Interviewer: How does a nanobody grip a site that mixes exposed hydrophobic side chains with charges of both signs, across a helix and neighbouring strands? That is the problem posed by the Holliday junction resolvase RusA from Eubacteriales.

The target sequence is: MIVTFLIEGEPQGKGRHRTTKAGINYTPGKTAMYENWVKSVYINRVGEKLLYGPIRATIEAYYTIPKSKSKRVRERMFRQLERPTKKPDVDNIAKAILDSLNGIAYRDDSQIVELNMKKLYADMGFVKVTLEELEGEE

The starting nanobody is: EVKLVESGGGLVQPGGSLRLSCAASGFTISRAMMGWYRQTPGKQRDLVADIISSGVAAYGDSVKGRFTISRDNTKNTVYLQMNSLKPEDTAVYYCAAIEYGSGATDYWGQGTQVTVSS

In silico complex, binder last:
């Protein structure tokens, strides 16, 4: 089974935990808000249908092309000749999205056996997610 | 009161075309994610197509290359152009919306029947 859906909005990452000498970690409220949005989008677009098998996840994060760049640079970004090298990092984006879908798209994100992740540019930021349930045996 | 009203369904021969419309009232689609679903009797609704506020669209595998979703924010309306129709496209087609926000709410139309048959 293959599920593809779009998440409107600039890509967000799971907030970076900073380990102080006291070992205190925080998850920012902005991350919680984005995760609730991702859940709402999935439920509306796909429903609460669970994938049970091993999953190949593909996440394409599209960052908004900055208006401050020259026309030449913006055209290169639009054509994907230049890629985003700014935060949030690909692993933090993937974590925010995949954690959001626990208990909704799959029981546990341990079912994700393959993750393909890209940072890209677009006129307006969004994320495209594809979840593919793998059928094969080894 | 939010309403989504689908129209444009009907009977068509295989290989034919239909254009569905979804007129929205009680909210503005310009900031909403809009989508089309279809349902056959005894089955769950399947996502056919969705479109975000910027106009970027995604499609279910069975309709890629044949169906096109579009939006017209000035008419507060979403469309589904269905080409190369097949008997398996026979279903009730529903328009759906989700508004972005902390209390994101989903809305559903009542559906329009599409029948593809000789």
């Amino acid at each position: 089974m293959i599920v593809t859906f779009l998440i409107e909005g600039e890509p967000q990452g799971k907030g970076r935990h900073r380990t102080t000498k006291a070992g205190i970690n925080y998850t920012p409220g902005k991350t919680a808000m984005y995760e609730n949005w991702v859940k709402s989008v999935y439920i509306n677009r796909v429903g609460e249908k669970l994938l049970y098998g091993p999953i190949r996840a593909t996440i394409e994060a599209y960052y908004t092309i900055p208006k401050s760049k020259s026309k030449r640079v913006r055209e290169r970004m639009f054509r994907q000749l230049e890629r985003p090298t700014k935060k949030p990092d690909v692993d933090n984006i993937a974590k925010a999205i995949l954690d959001s879908l626990n208990g909704i798209a799959y029981r546990d994100d341990s079912q994700i056996v393959e993750l393909n992740m890209k940072k890209l540019y677009a006129d307006m930021g969004f994320v495209k997610v594809t979840l593919e349930e793998l059928e094969g045996e080894e | 009161e939010v309403k989504l009203v689908e129209s444009g369904g009907g009977l068509v021969q295989p290989g034919g075309s239909l254009r569905l419309s979804c007129a929205a009232s009680g909210f503005t689609i310009s900031r909403a994610m809009m989508g089309w679903y279809r349902q056959t009797p005894g089955k769950q609704r399947d996502l056919v197509a969705d479109i975000i506020s910027s106009g970027v669209a995604a499609y279910g595998d069975s309709v890629k290359g044949r169906f096109t979703i579009s939006r017209d924010n000035t008419k507060n309306t979403v469309y589904l152009q269905m080409n190369s129709l097949k008997p398996e496209d026979t279903a009730v087609y529903y328009c759906a919306a989700i508004e972005y926000g902390s209390g994101a709410t989903d809305y559903w139309g009542q559906g329009t029947q599409v029948t593809v048959s000789s």

Designer: Every structure and binding effect here is computed, not measured. Numbering is sequential along each chain and follows no antibody scheme.

Interviewer: What does M34E do? The backbone of binder Met34, in CDR1, hydrogen-bonds to target Arg45.

Designer: Computed binding goes down, and no reliable pose emerges. This side chain usually points into a nanobody's core, where a charge would probably be disruptive.

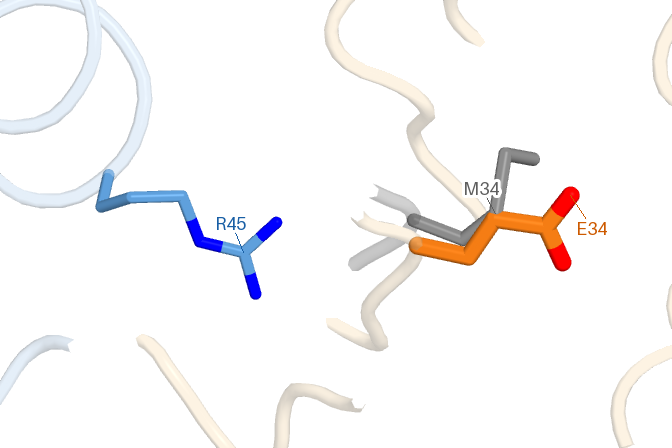
M34E beside target Arg45, with the old side chain gray, the new one orange and the target blue. These views use one predicted model apiece and draw its polar contacts as dashes; the description keeps to bonds found in a majority of the models.

Interviewer: And I51Y, in CDR2? Ile51 has no consistent contact with the target.

Designer: The mutant is a poorer predicted binder and cannot be placed with confidence. Tyrosine may disturb the packing that supports the loop.

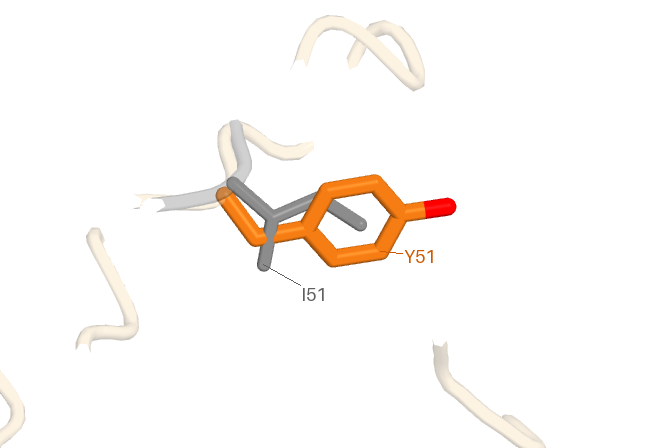
I51Y, with the mutant overlaid on the incumbent's pose.

Interviewer: Binder Ala57 only grazes target Leu6. What about A57W?

Designer: It is predicted to be deleterious. The binding arrangement becomes uncertain, perhaps because so large a ring does not fit.

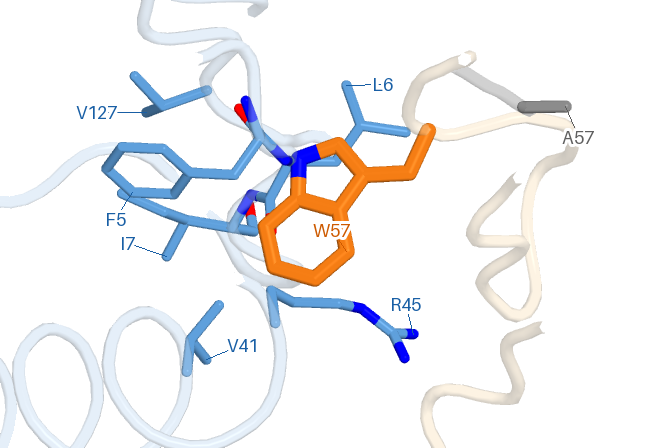
A57W overlaid on the incumbent's pose, near target Phe5, Leu6, Ile7 and Arg45.

Interviewer: M33Q changes a binder methionine lying against target Glu8, Trp37, Val41 and Arg45. What happens?

Designer: Computed binding goes up, and this becomes the incumbent. Gln33 hydrogen-bonds to the backbone of target Leu6 and, through its own backbone, to Arg45. Elsewhere, binder Asp46 gains a salt bridge to target Lys49, and binder Asp106 a hydrogen bond to target Asn44. The amide probably satisfies a strand edge as methionine cannot.

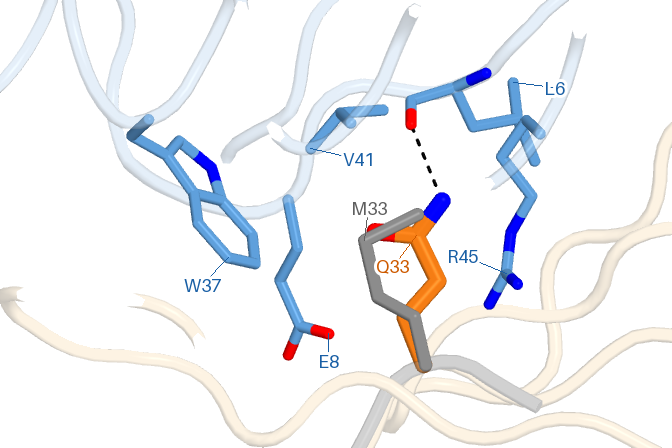
M33Q among target Leu6, Glu8, Trp37, Val41 and Arg45.

Interviewer: How does D50G fare? Binder Asp50 rests against target Arg45 and forms a salt bridge with it.

Designer: The mutant is expected to be a much weaker binder, and it has no convincing pose. Glycine removes the arginine's charge partner, a likely anchor.

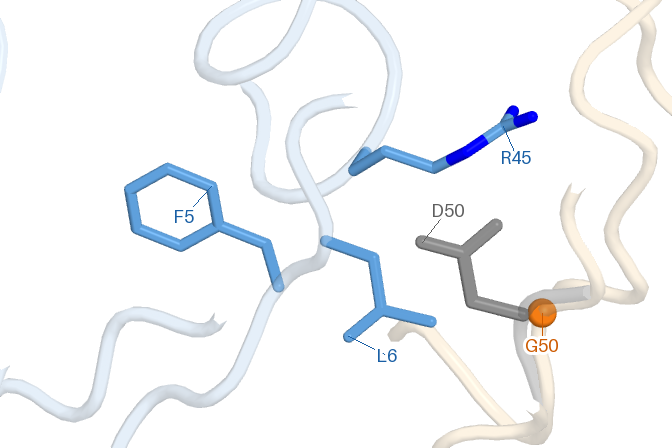
D50G overlaid on the incumbent's pose, with target Phe5, Leu6 and Arg45.

Interviewer: In CDR3, Tyr100 touches target Glu8 and Trp37. What does Y100R bring?

Designer: A better predicted binder, so it is carried forward with M33Q. Arg100 lies against Trp37. A cation may suit that aromatic ring and the nearby acid, although no salt bridge to Glu8 appears.

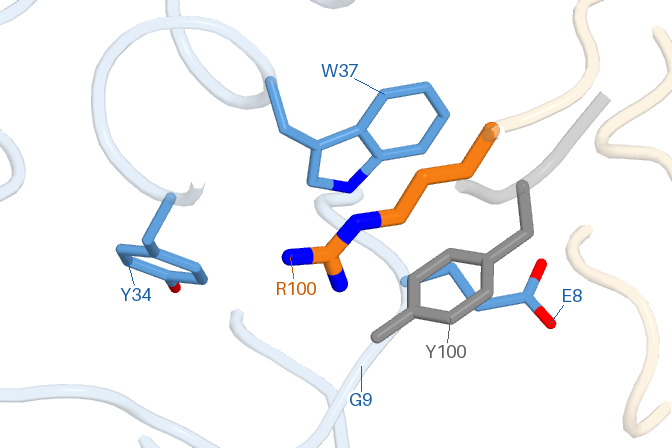
Y100R with target Glu8, Gly9, Tyr34 and Trp37.

Interviewer: And V56Q, where the binder's valine meets target Phe126?

Designer: Computed binding goes down. Glutamine still reaches Phe126, but a polar amide is probably a poorer partner for the ring.

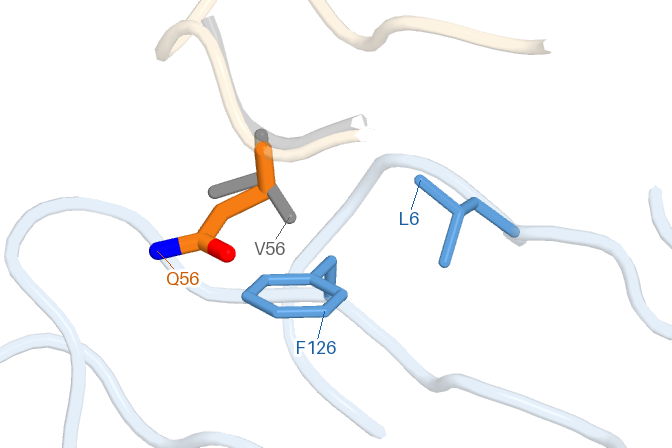
V56Q beside target Leu6 and Phe126.

Interviewer: What about R100P, replacing the arginine on target Trp37?

Designer: That is predicted to be deleterious. Proline keeps the contact, so the cost may lie in the lost charge or a constrained loop.

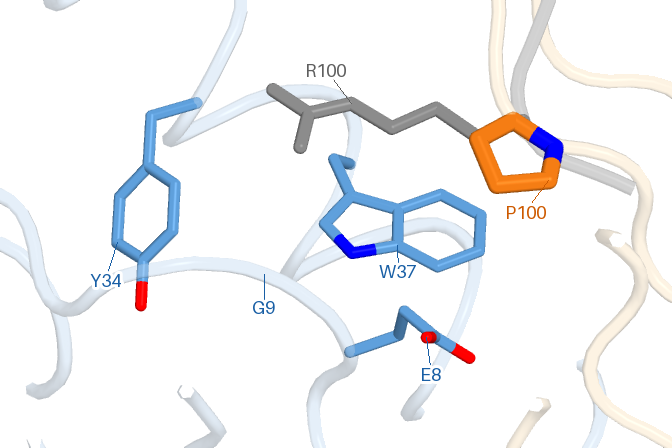
R100P with target Glu8, Gly9, Tyr34 and Trp37.

Interviewer: Binder Ala58 contacts target Leu6. What follows from A58I?

Designer: The mutant is expected to be a stronger binder and becomes the incumbent. Ile58 spans target Thr4, Phe5, Leu6 and Lys128, and binder Asp106 settles against Asn44. Binder Tyr37 loses its hydrogen bonds to target Asn44 and Arg45, and binder Leu47 leaves Arg45. Broader coverage of the strands seems to outweigh those losses.

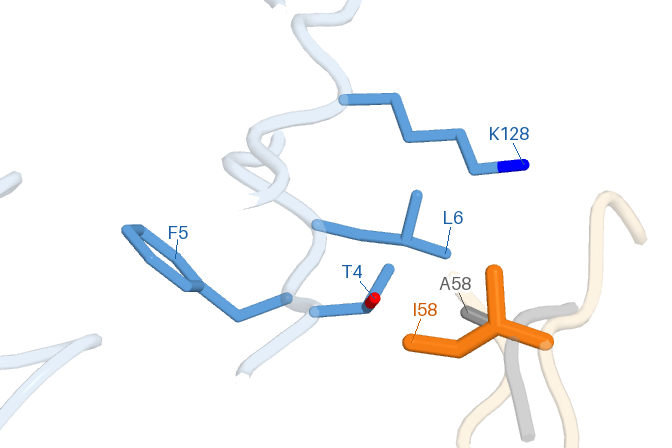
A58I with target Thr4, Phe5, Leu6 and Lys128.

Interviewer: Binder Ser53 hydrogen-bonds to target Glu8 through both backbone and side chain. How does S53D compare?

Designer: Computed binding goes down sharply. The backbone bond survives, but the hydroxyl's bond gives way to neighbouring negative charges, which probably repel. Binder Ile58 also loses target Lys128, and new contacts from binder Gln33 to Val41 and Val56 to Leu6 do not compensate.

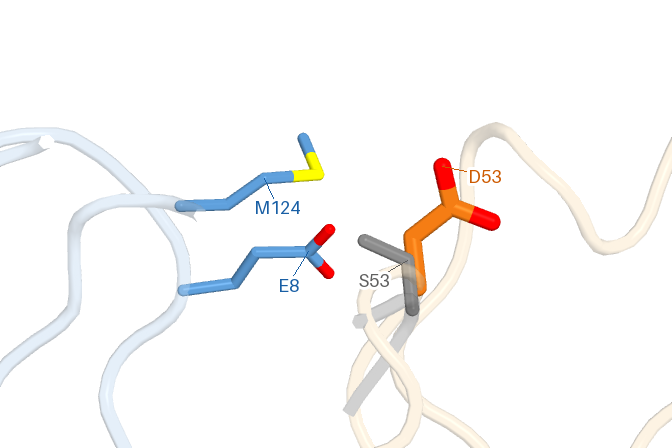
S53D beside target Glu8 and Met124.

Interviewer: And I98L? Binder Ile98 sits on the target helix at Trp37, Ser40 and Asn44.

Designer: It is predicted to be neutral, so isoleucine stays. Leucine touches Trp37, Val41, Asn44 and Arg45. Binder Asp106 gains a salt bridge to Arg45, while Asp50 loses its packing there and Ile58 loses target Lys128. The changes may simply cancel.

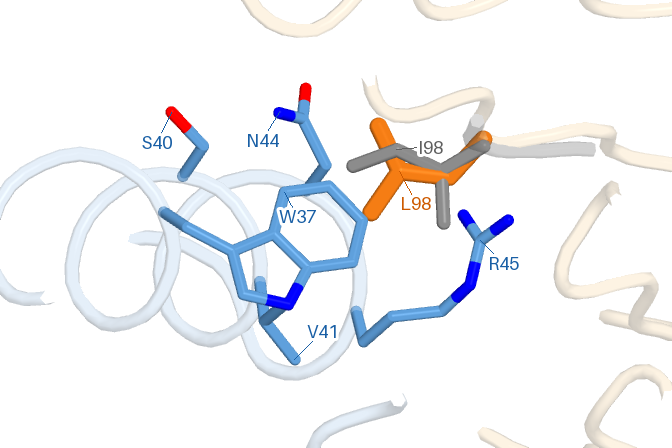
I98L with target Trp37, Ser40, Val41, Asn44 and Arg45.

Interviewer: In the incumbent, Met34 only brushes target Arg45. What does M34W do?

Designer: It gives a poorer predicted binder. Tryptophan adds no real contact, and although binder Tyr37 regains its hydrogen bonds, Ile58 loses target Lys128. As with glutamate, I suspect a poor fit within the nanobody itself.

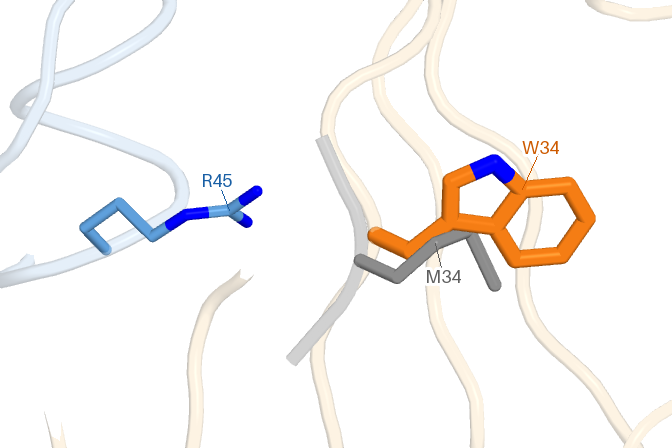
M34W beside target Arg45.

Interviewer: What about A57L, at the binder alanine that skims target Leu6?

Designer: Computed binding goes down. Leucine hardly reaches Leu6 either, though binder Gln44 now meets target Lys49. The contacts do not explain the drop, but both larger residues tried here fare worse than alanine.

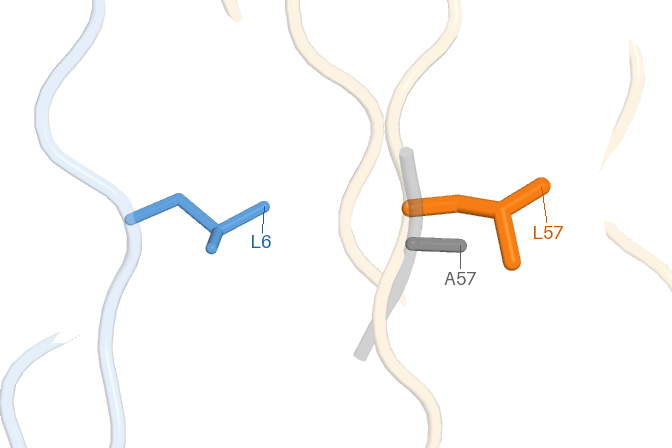
A57L beside target Leu6.

Interviewer: With Ile58 now present, how does R100P fare? The arginine still lies on target Trp37.

Designer: The mutant is again expected to be a weaker binder. Proline touches Trp37, while at target Arg45 binder Asp106 gains a salt bridge and Asp50 loses packing. Arginine's charge or flexibility seems to matter in both backgrounds.

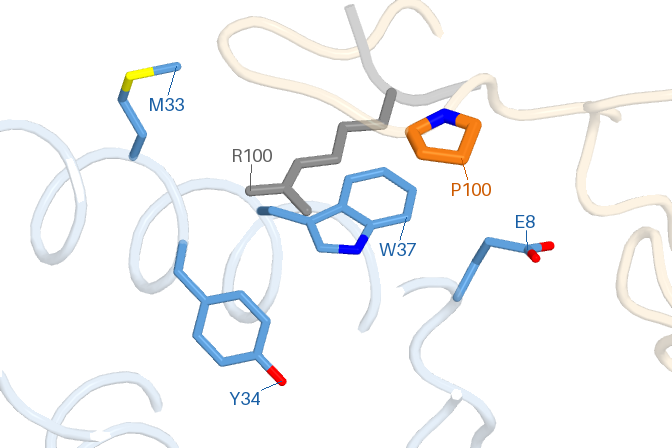
R100P with target Glu8, Met33, Tyr34 and Trp37.

Interviewer: Binder Ser54 rests against target Met124. What happens with S54V?

Designer: It is predicted to be strongly deleterious. Valine keeps that contact, binder Tyr37 regains a hydrogen bond to target Arg45, and Ile58 loses target Lys128. That hardly explains so large a drop; perhaps a branched residue strains the CDR2 turn.

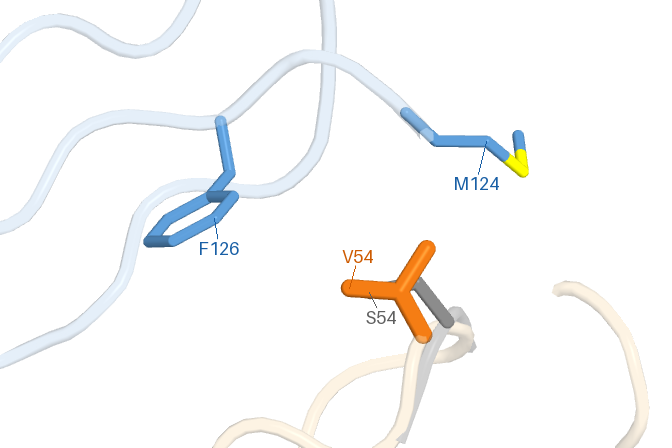
S54V beside target Met124 and Phe126.

Interviewer: And S54M, at the same serine next to target Met124?

Designer: This is a poorer predicted binder, even though methionine reaches target Asp123, Met124 and Phe126. The turn may prefer a small polar residue to extra contact.

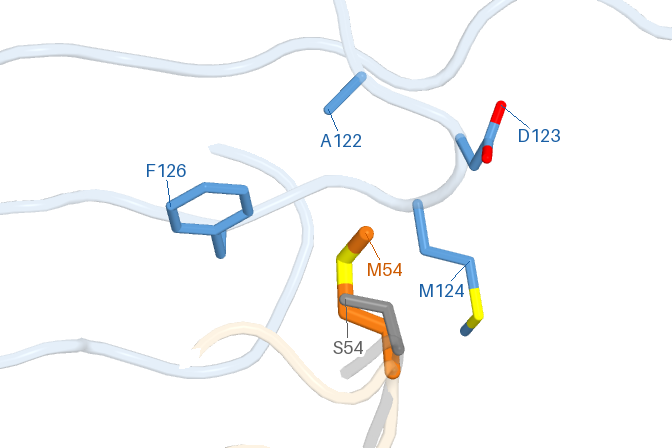
S54M with target Ala122, Asp123, Met124 and Phe126.

Interviewer: Binder Ala104 touches target Trp37. What does A104L change?

Designer: Computed binding stays about level, and the incumbent stands. Leu104 makes no lasting target contact, binder Ile98 gains target Val41, and binder Asp106 loses its packing on Asn44. The alanine's contact probably contributes little.

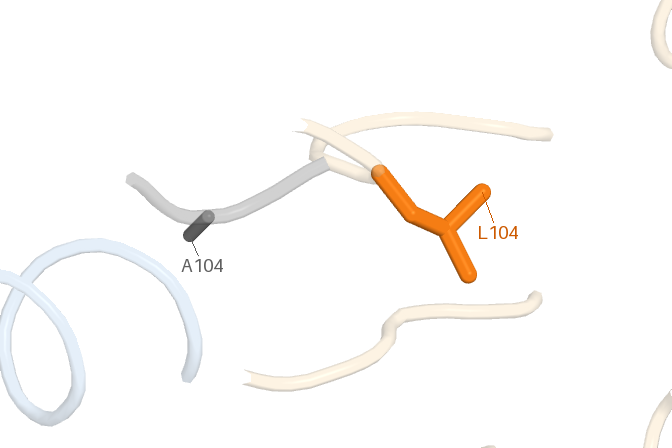
A104L, with the incumbent overlaid on the mutant's pose.

Interviewer: Which design comes out best?

Designer: The one carrying M33Q, Y100R and A58I. It is a far better predicted binder than the start, with moderate confidence in its modelled interface.

Its sequence is: EVKLVESGGGLVQPGGSLRLSCAASGFTISRAQMGWYRQTPGKQRDLVADIISSGVAIYGDSVKGRFTISRDNTKNTVYLQMNSLKPEDTAVYYCAAIERGSGATDYWGQGTQVTVSS

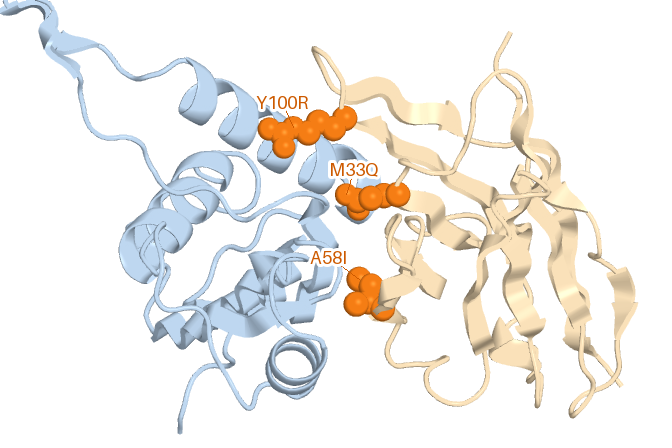
The final complex, with the target pale blue, the binder pale orange and the side chains from M33Q, A58I and Y100R as orange spheres.

Interviewer: So what does this target want from a binder?

Designer: Along the target's strands, the predictions favor hydrophobic side chains: binder Ile52, Val56 and Ile58 over the patch around Leu6 and Phe126. They also favor matched polar partners, with binder Gln33 bonding to the Leu6 backbone, Ser53 to Glu8, and acidic Asp50 pairing with Arg45. On the helix, target Trp37 is suited by isoleucine or leucine at binder position 98 and arginine at 100.

They disfavor removing Asp50, putting an acid beside target Glu8, or introducing glutamine at binder position 56 or proline at 100. Binder Ser54 and Ala57 are best kept small, and Met34 and Ile51, which probably support the fold, are best left alone.